# Reshaping a nanobody against an iron-only hydrogenase system regulator

Our target was a bacterial iron-only hydrogenase system regulator.

Target sequence: MDKENSRIAVIGIIIENREMAGRVNELLHQYSEFIIGRMGIPYEKKQVNIISVVLDAPSDVISALAGKMGRLPGVSSKAIYSRESSSEKTRGKEKGTEGDSQDGK

Starting nanobody, numbered sequentially along the chain: EVQLVESGGGLVQPGGSLRLSCAASGRTISTYAMGWFRQAPGQEREFVALITSSGDATDYSDSAKGRFTISRDNAKNTVYLQMNSLKPEDTGVYFCAAYSRSRGRYSYWGQGTQVTVSS

Predicted starting complex, target first:
């Protein structure tokens, strides 16, 4: 049966190279169907942008987005995962969930 | 209800290629993220690839990166998995799945298509 469940995760993103802000926003847009919340702080004292995003997504999606962010020059990214899937438990290795606007469209 | 039917599996020698298709019916898949999974005998089903509903982003398992490509054609209501440089370890039944955001899981699955990589 279905073995793939969503996880709740928070990805923290620190943009030290402010030229990358557009690239970060593009990535967030590409994954917008999995994002349930976002907060951003342009912190002038340290010349960084700080973004926190909350996802409800398969774990493979969460890790892929965090990895893509972290490969951008001057961008740091780290994910914090919930301990359990948002709809089902998985064993051994955590796995993820999804976005589905179908039922109304 | 989305109904998914995979095709394109078969027997192929190591190093060969196959293109799997996942034909959807009952409802358009244009609003679903779509995934491919595989299951070898005696093993749990494992993630292979995902493409977002728009097609703007794709994600792959470590074993698939660089060799497999997921794509979608929303006009044909179909998802594809191009598999290159196949290895015996890729042998298994490949499943297409549609991700249900409202249920928080892959809720619609095909019956699978067999891929066998053997000399």
């Amino acid at each position: 049966m279905d073995k793939e469940n969503s996880r709740i995760a928070v990805i923290g993103i620190i943009i030290e190279n402010r030229e990358m802000a557009g690239r970060v926003n593009e990535l967030l847009h590409q994954y917008s169907e999995f994002i349930i919340g976002r907060m951003g702080i342009p912190y002038e004292k340290k010349q960084v942008n700080i973004i926190s995003v909350v996802l409800d997504a398969p774990s493979d999606v969460i890790s892929a987005l965090a990895g893509k962010m972290g490969r951008l020059p001057g961008v740091s990214s780290k994910a914090i995962y919930s301990r359990e899937s948002s709809s089902e438990k998985t064993r051994g290795k955590e796995k993820g969930t999804e976005g589905d606007s179908q039922d109304g469209k | 209800e989305v109904q998914l039917v995979e095709s394109g599996g078969g027997l192929v020698q190591p190093g060969g290629s196959l293109r799997l298709s996942c034909a959807a019916s009952g409802r358009t898949i244009s609003t679903y993220a779509m995934g491919w999974f595989r299951q070898a005998p005696g093993q749990e089903r494992e993630f292979v690839a995902l493409i977002t509903s728009s097609g703007d982003a794709t994600d792959y398992s470590d074993s698939a990166k660089g060799r497999f490509t997921i794509s979608r054609d929303n006009a044909k209501n179909t998802v594809y998995l191009q598999m290159n440089s196949l290895k015996p370890e890729d042998t298994g039944v490949y499943f297409c799945a549609a991700y249900s955001r409202s249920r928080g899981r892959y809720s619609y699955w095909g019956q699978g298509t067999q891929v066998t990589v053997s000399s």

Every structure and binding effect you will meet here is a computational prediction, not a measurement.

## 1. R101N

We began in the binder's CDR3 with R101N. The arginine lay against the target's E33 and hydrogen-bonded to its backbone.

With this replacement, the predicted association deteriorated sharply, and no reliable pose emerged. Asparagine is short and neutral, so it probably lacked both the reach and the charge that suited this acidic spot. We kept the starting design as the baseline.

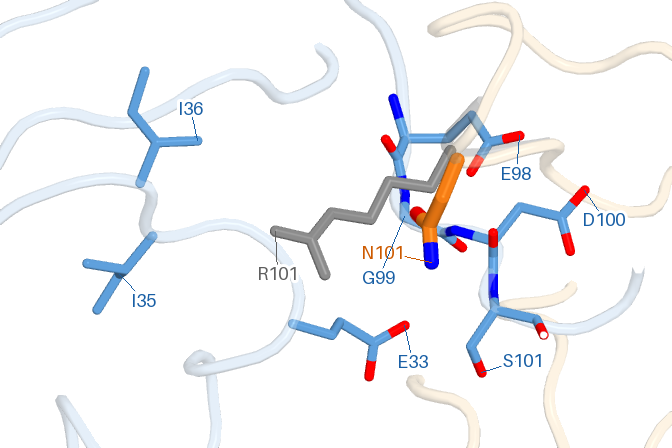
R101N overlaid on the baseline pose near the target's E33, I35 and I36, with the old side chain gray, the new one orange and target residues blue. Dashes in these pictures mark polar contacts in a single prediction; some don't hold up in repeat predictions, and the text doesn't count them.

## 2. A57I+R103S+R105K

Next came A57I+R103S+R105K. In CDR2, A57 rested on the target's Y31. In CDR3, R103 only grazed the target's S87, and R105 its E4 and N5.

This mutant was expected to bind far less avidly than the baseline, and its placement was uncertain. A branched isoleucine may have crowded Y31, but with three replacements at once we could not assign blame.

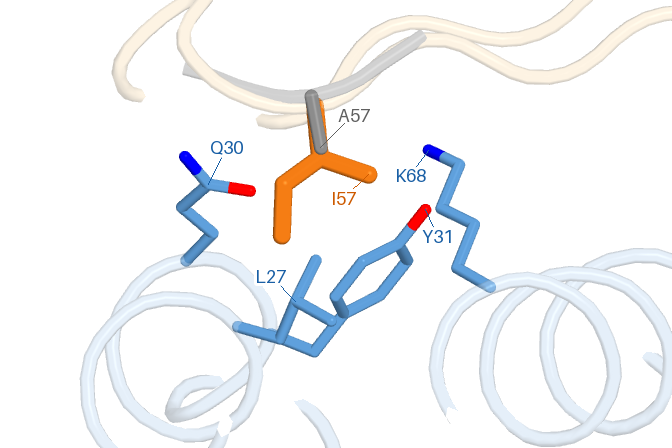
A57I overlaid on the baseline pose beside the target's Q30, Y31 and K68.

## 3. S53E+R101S+S107Y

S53E+R101S+S107Y changed two partners of the target's E33: S53 in CDR2, which hydrogen-bonded to it through both backbone and side chain, and R101. S107 in CDR3 had no lasting contact.

Here the predicted affinity fell steeply, leaving no dependable pose. Think about the charges: a negative group had arrived beside the target's glutamate while a positive one left, which plausibly discouraged binding.

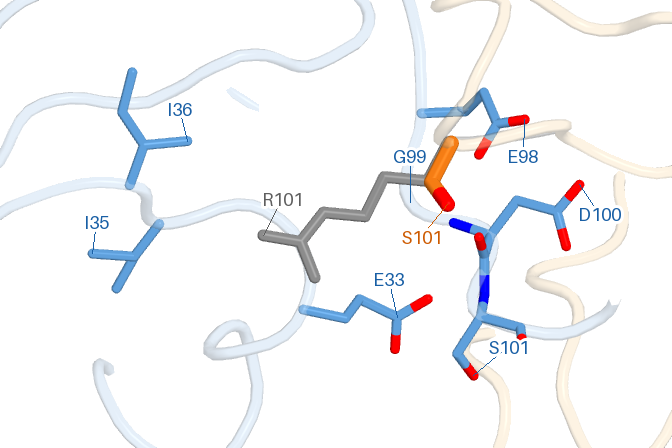
R101S overlaid on the baseline pose near the target's E33, I35 and I36.

## 4. T31F+S53P+S107D

In T31F+S53P+S107D, the CDR1 residue T31 had merely brushed the target's K105. S53 held the target's E33, and S107 had no regular partner.

The modelled interface was much less stable, and the binder could not be placed with confidence. Proline has neither a backbone NH nor a hydroxyl, so losing the bonds to E33 was a reasonable suspicion, though the other replacements may have contributed.

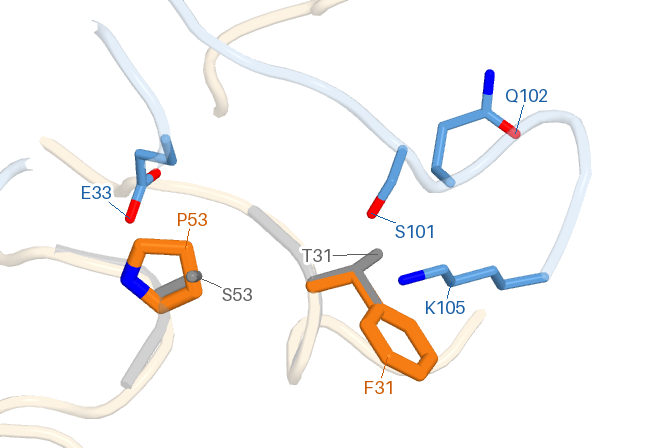
T31F and S53P overlaid on the baseline pose with the target's E33, Q102 and K105.

## 5. G104Q

Now consider G104Q. This CDR3 glycine used its backbone to hydrogen-bond with the target's S6, including a bond between the two main chains.

The mutant complex was predicted to be far looser than the baseline's, with no trustworthy pose. Glycine allows close approaches and unusual backbone angles, and a side chain here probably interfered with one or the other.

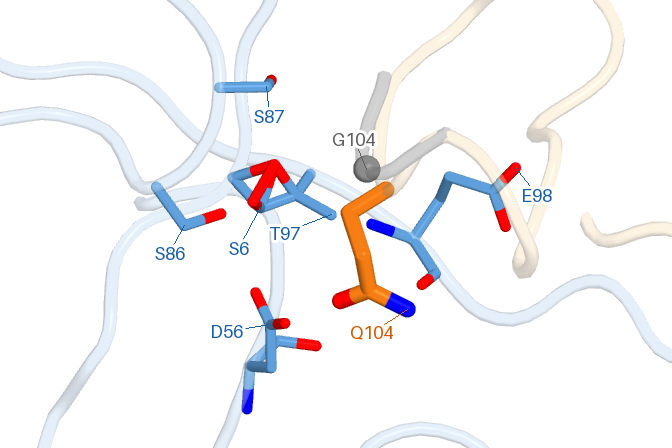
G104Q overlaid on the baseline pose near the target's S6, D56 and S86.

## 6. T28S+T58A+R105K

T28S+T58A+R105K touched all three loops. T28 in CDR1 had no steady partner, T58 in CDR2 made a backbone hydrogen bond to the target's K68, and R105 skimmed the target's E4 and N5.

With these replacements, the computed association improved, and this mutant became the baseline. S28 stayed clear of the target, A58 kept the bond to K68, and K105 settled against the target's N5. Notice that a backbone bond can outlive its side chain. The closer fit at N5 may have helped, but no replacement was tested alone.

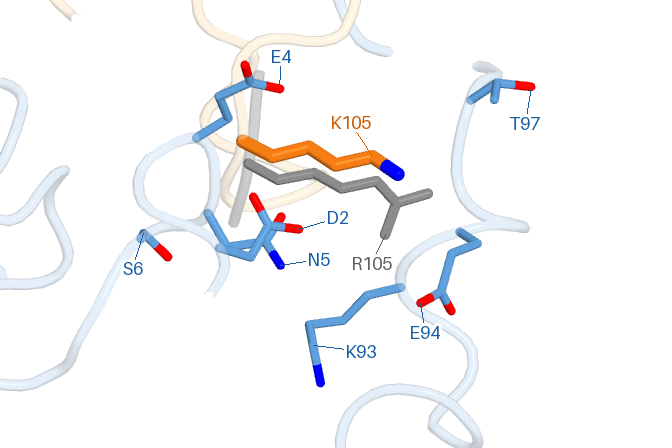
R105K beside the target's E4, N5 and S6.

## 7. A58T+R103S+K105R

A58T+R103S+K105R restored two original residues and shortened a third. A58 was bonded to the target's K68 and K105 lay on its N5, while R103 flitted past K93, G96, T97 and D100 in the target's tail.

This mutant was predicted to bind much less avidly than the baseline. T58 kept the K68 bond, but S103 had no stable contact and R105 only grazed the target's E4, N5 and S6. The pose shifted: the binder's E44 met the target's M1, and its Y106 lost a main-chain bond to the target's E4. A weaker hold on that N-terminal stretch may have been the cost.

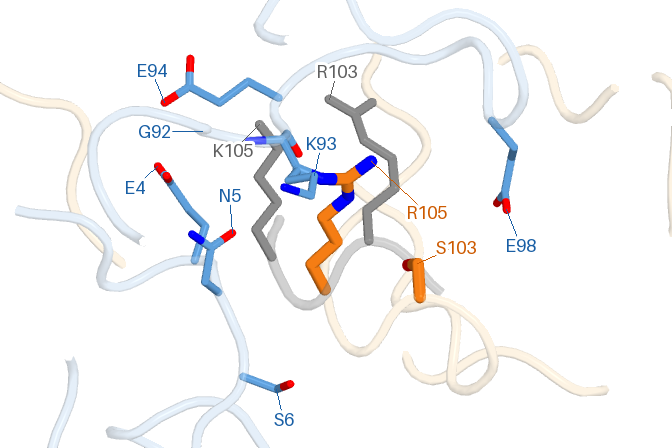
K105R and R103S with the target's E4, N5, S6 and K93.

## 8. S53Y+R103W+G104N

S53Y+R103W+G104N introduced two large aromatic groups and an amide. S53 had been bonded to the target's E33 and G104 to its S6, while R103 lightly touched its tail.

The computed affinity dropped heavily, and no convincing pose remained. Two small hydrogen-bonding residues had grown at once, so crowding was plausible. G104Q had already suggested that position 104 alone could account for such a loss.

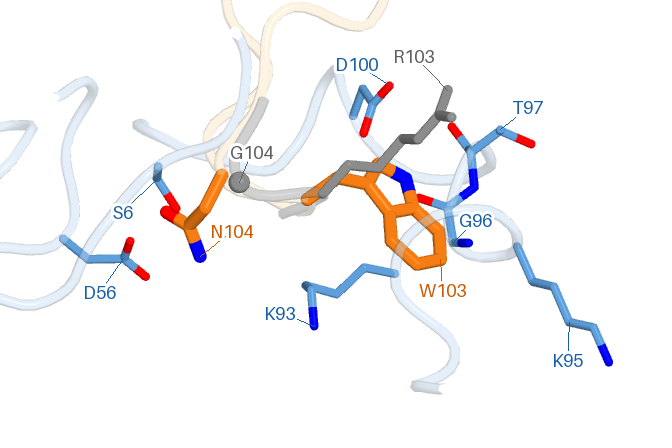
G104N and R103W overlaid on the baseline pose near the target's S6, K93 and D100.

## 9. D56G+R103L

D56G+R103L removed two charges. D56 in CDR2 leaned on the target's Q30, and R103 had only its glancing contacts with the tail.

The modelled interface was less stable than the baseline's. In a shifted pose, G56 made a backbone hydrogen bond to Q30, and L103 found no steady partner. So a new hydrogen bond did not guarantee a gain. Glycine may have loosened CDR2, or the arginine may have mattered more than its contacts implied.

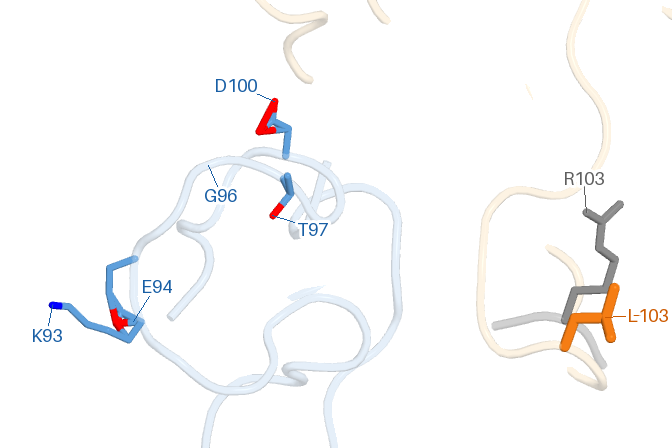
R103L near the target's K93, G96, T97 and D100.

## 10. Y106K

Y106K concerned a CDR3 tyrosine that lay against the target's E4 and P58 and shared a main-chain hydrogen bond with E4.

The resulting complex was expected to be far looser, and its geometry was unresolved. You might think a lysine would suit a neighboring glutamate, but charge apparently could not substitute for a broad ring against the proline.

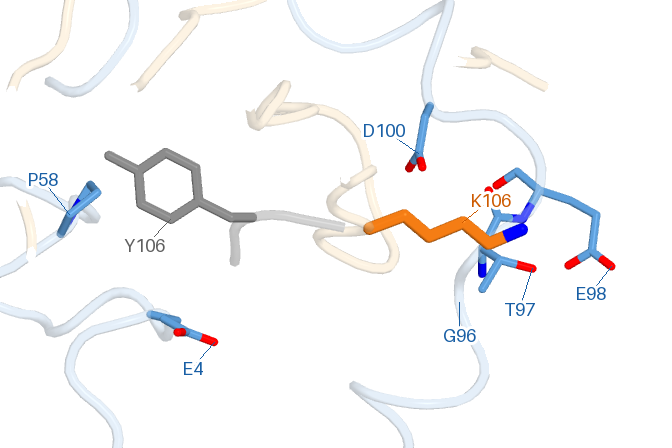
Y106K overlaid on the baseline pose beside the target's E4 and P58.

## 11. A57L

With A57L we returned to the binder alanine resting on the target's Y31.

The predicted association deteriorated severely, with no secure placement of the binder. This time the replacement stood alone. The likely reading was that a methyl group fitted against Y31 and a leucine did not, which also agreed with the earlier mutant containing isoleucine.

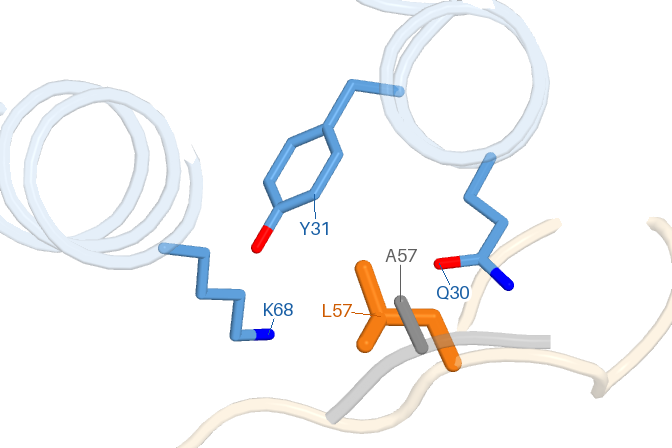
A57L beside the target's Q30, Y31 and K68.

## 12. D56A+S107E

D56A+S107E took an acidic group out of CDR2 and put one into CDR3. D56 touched the target's Q30, while S107 had no persistent contact.

This mutant was expected to bind more avidly, and it became the baseline. The pose shifted, with A56 still against Q30 and E107 still without a partner. Evidently the Q30 contact needed no carboxylate. Shedding charge there may have helped, but the contacts did not reveal which replacement mattered.

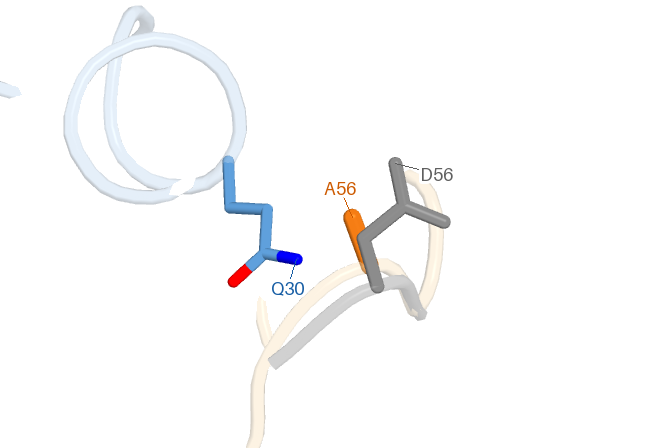
D56A beside the target's Q30.

## 13. A33R+T52I+A58K

Next was A33R+T52I+A58K. The binder's A33 in CDR1 and T52 in CDR2 both grazed the target's E33 and F34, and T52 also its Q30. A58 held the backbone bond to the target's K68.

The predicted affinity fell a long way. The binder took a different pose, in which R33 formed salt bridges with the target's E4 and E33 and lay on F34, while I52 met Y31 and F34. K58 lost the K68 bond and only brushed the target's D60 and V61. Attractive as the new contacts looked, they apparently did not make up for the original arrangement.

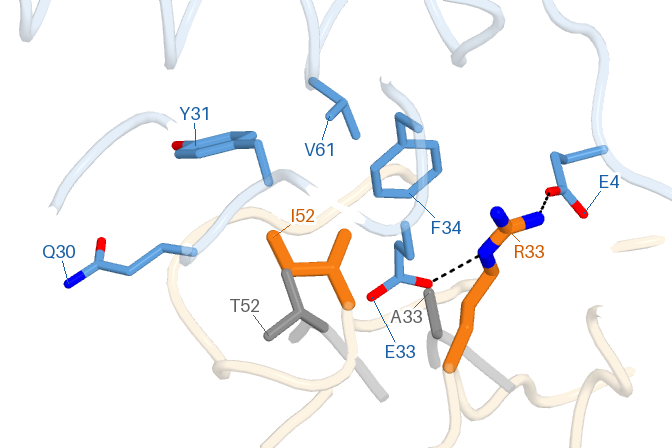
A33R and T52I with the target's E4, Y31, E33 and F34.

## 14. A58F+R101N

In A58F+R101N, the outgoing alanine was bonded to the target's K68, and the arginine lay along the target's E33.

The computed interface was much less stable, and no credible pose was found. R101N had done as much by itself in the starting design, so we learned little about phenylalanine at 58.

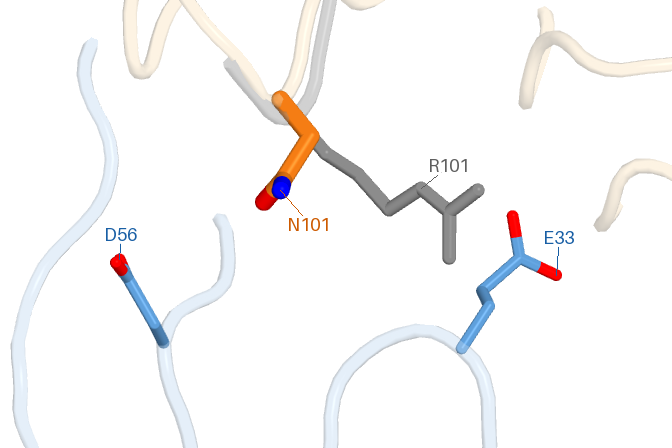
R101N overlaid on the baseline pose near the target's E33 and D56.

## 15. A33E+L50F+A57G

A33E+L50F+A57G involved three nonpolar binder residues. A33 lightly touched the target's E33 and F34, L50 in CDR2 sat on its V61, and A57 on its Y31.

This complex was predicted to be far looser than the baseline's, with no well-defined pose. Each replacement offered a possible reason: like charges near the target's E33, excess bulk at V61, or a missing methyl at Y31. We could not separate them.

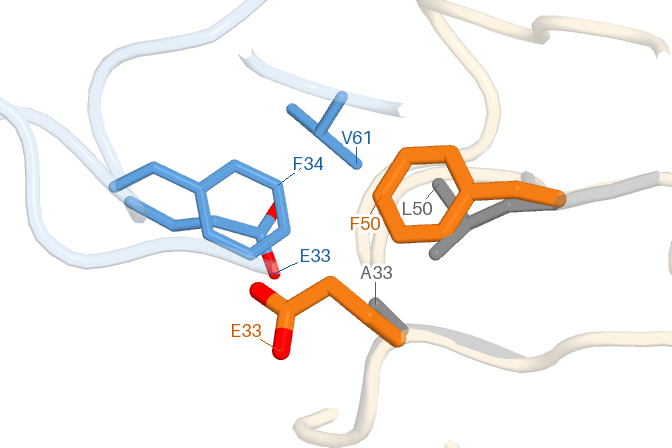
L50F and A33E overlaid on the baseline pose with the target's E33, F34 and V61.

## 16. S53H+Y99W+Y106F

S53H+Y99W+Y106F put a new ring at each of three positions. S53 was bonded to the target's E33, Y99 in CDR3 covered its F34 and P58, and Y106 met its E4 and P58.

The modelled association deteriorated greatly. H53 kept the bonds to E33, W99 spread onto the target's S6 and A57 as well, and F106 retained only P58. As the pose shifted, the binder's A33 and L50 reached F34, but G104 lost its main-chain bond to S6, and K105 left N5. The added bulk may have pried CDR3 away from the target's N-terminus.

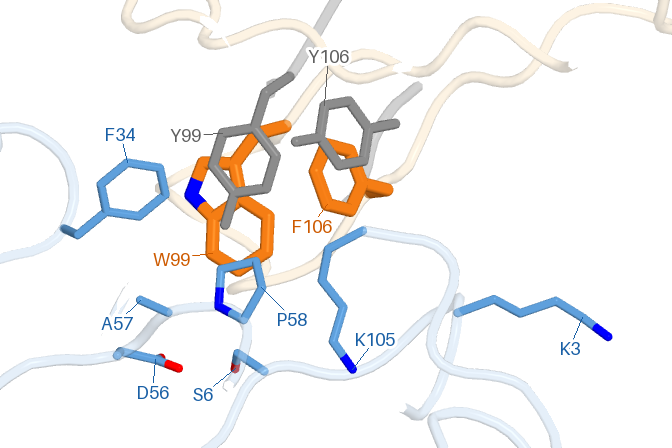
Y99W and Y106F near the target's S6, F34, A57 and P58.

## 17. Y99L

Y99L exchanged the tyrosine lying on the target's F34 and P58 for an aliphatic residue.

This mutant was predicted to bind more avidly, and we carried it forward as the baseline. L99 kept both contacts, so a compact nonpolar side chain probably fitted this patch better than a large ring. The pose shifted at some apparent cost: G104 lost one bond to the target's S6, K105 left its N5, and the binder's K65 approached the like-charged R71 of the target.

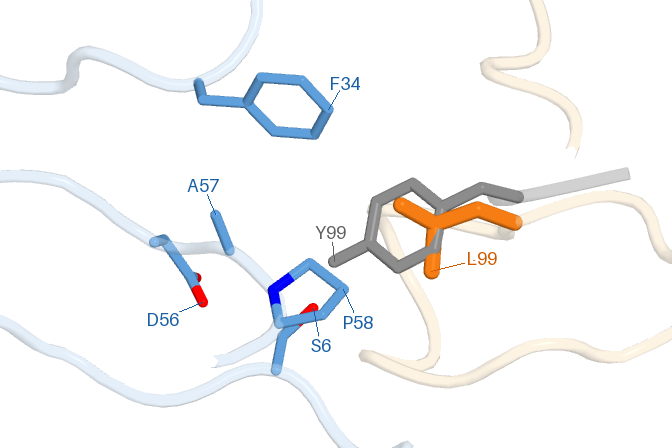
Y99L beside the target's F34 and P58.

## 18. L50I+A56V+R103T

L50I+A56V+R103T introduced three beta-branched residues. L50 rested on the target's V61 and A56 on its Q30, while R103 just reached its R91.

The expected affinity dropped sharply. In a shifted pose, I50 met the target's M20 instead, and V56 and T103 had no steady contacts. R101 lost its bond to the backbone of the target's E33, Y106 left the target's P58, and the framework's W109 left E4. Branching close to the backbone may have upset the fit, though no single cause was isolated.

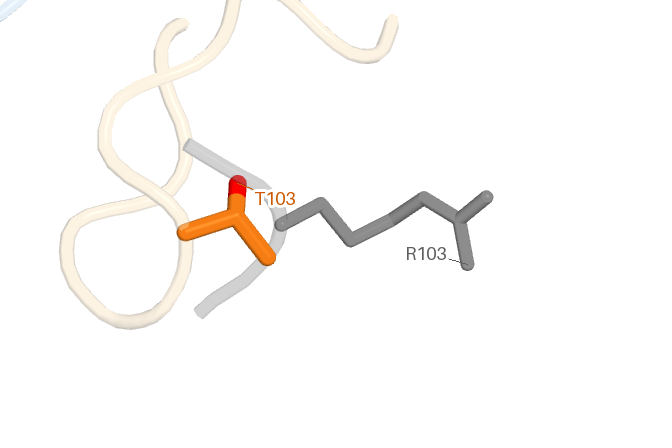
R103T, with the old binder overlaid on the new pose and no target residue near enough to draw.

## 19. A58F+R101K+Y106F

In A58F+R101K+Y106F, A58 had been bonded to the target's K68, and Y106 had lain on its E4 and P58. R101 touched the target's E33 and F34, holding E33 by both a salt bridge and a hydrogen bond to its backbone.

The predicted interface was far less stable, with no reliable pose. Lysine kept the charge but perhaps could not reproduce arginine's several simultaneous contacts. Either phenylalanine could also have been responsible.

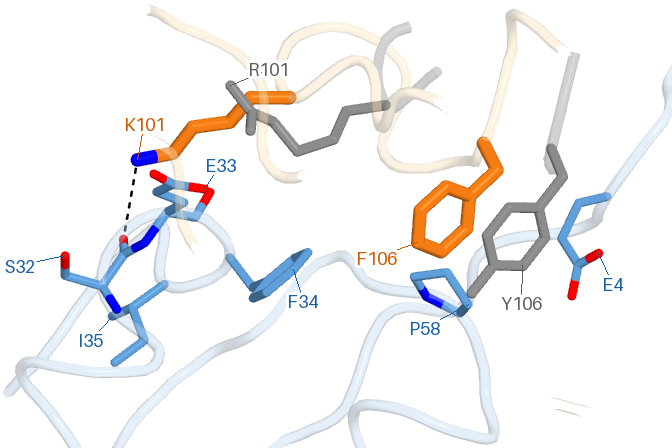
R101K and Y106F with the target's E4, E33, F34 and P58.

## What this target wanted from a binder

The best design was the mutant from trial 17, carrying T28S+D56A+T58A+Y99L+R105K+S107E. It was predicted to bind far better than the starting nanobody, with a confidently modelled interface.

Final sequence: EVQLVESGGGLVQPGGSLRLSCAASGRSISTYAMGWFRQAPGQEREFVALITSSGAAADYSDSAKGRFTISRDNAKNTVYLQMNSLKPEDTGVYFCAALSRSRGKYEYWGQGTQVTVSS

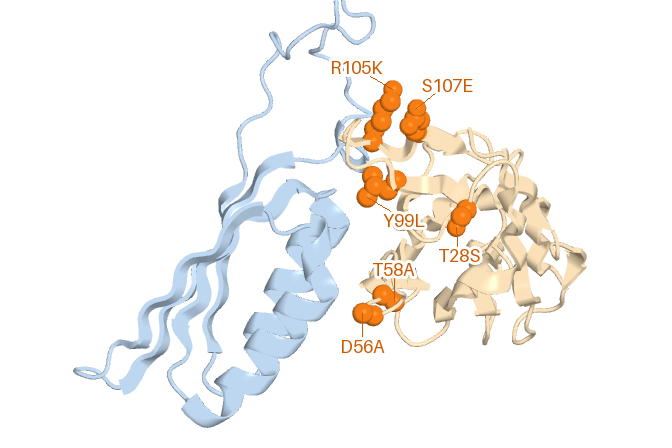
The whole final complex, with the target pale blue, the binder pale orange and the side chains that differ from the start as orange spheres.

So what did the predictions favor? In CDR3, they favored a compact hydrophobic leucine at 99 against the target's F34 and P58, arginine at 101 for its E33, glycine at 104 for its S6, and tyrosine at 106 for its E4 and P58. Single replacements supported each of these choices.

In CDR2, they favored small residues: S53 bonding to the target's E33, A56 against Q30, A57 against Y31, and A58 offering its backbone to K68. Only position 57 was tested alone. The binder's L50 covered the target's V61, and its D59, never varied, hydrogen-bonded to Y31 and formed a salt bridge with K68. The unchanged framework completed the interface, with F37, R45 and W109 around the target's E4, and F47 on its D60.

The predictions argued against bulk at 57, a side chain at 104, and giving up R101 or the ring at 106. Less certainly, they discouraged acidic groups near the target's E33 and replacing S53 or R103, all tried only in combination. Throughout, preserving the existing fit tended to serve better than adding contacts with larger side chains.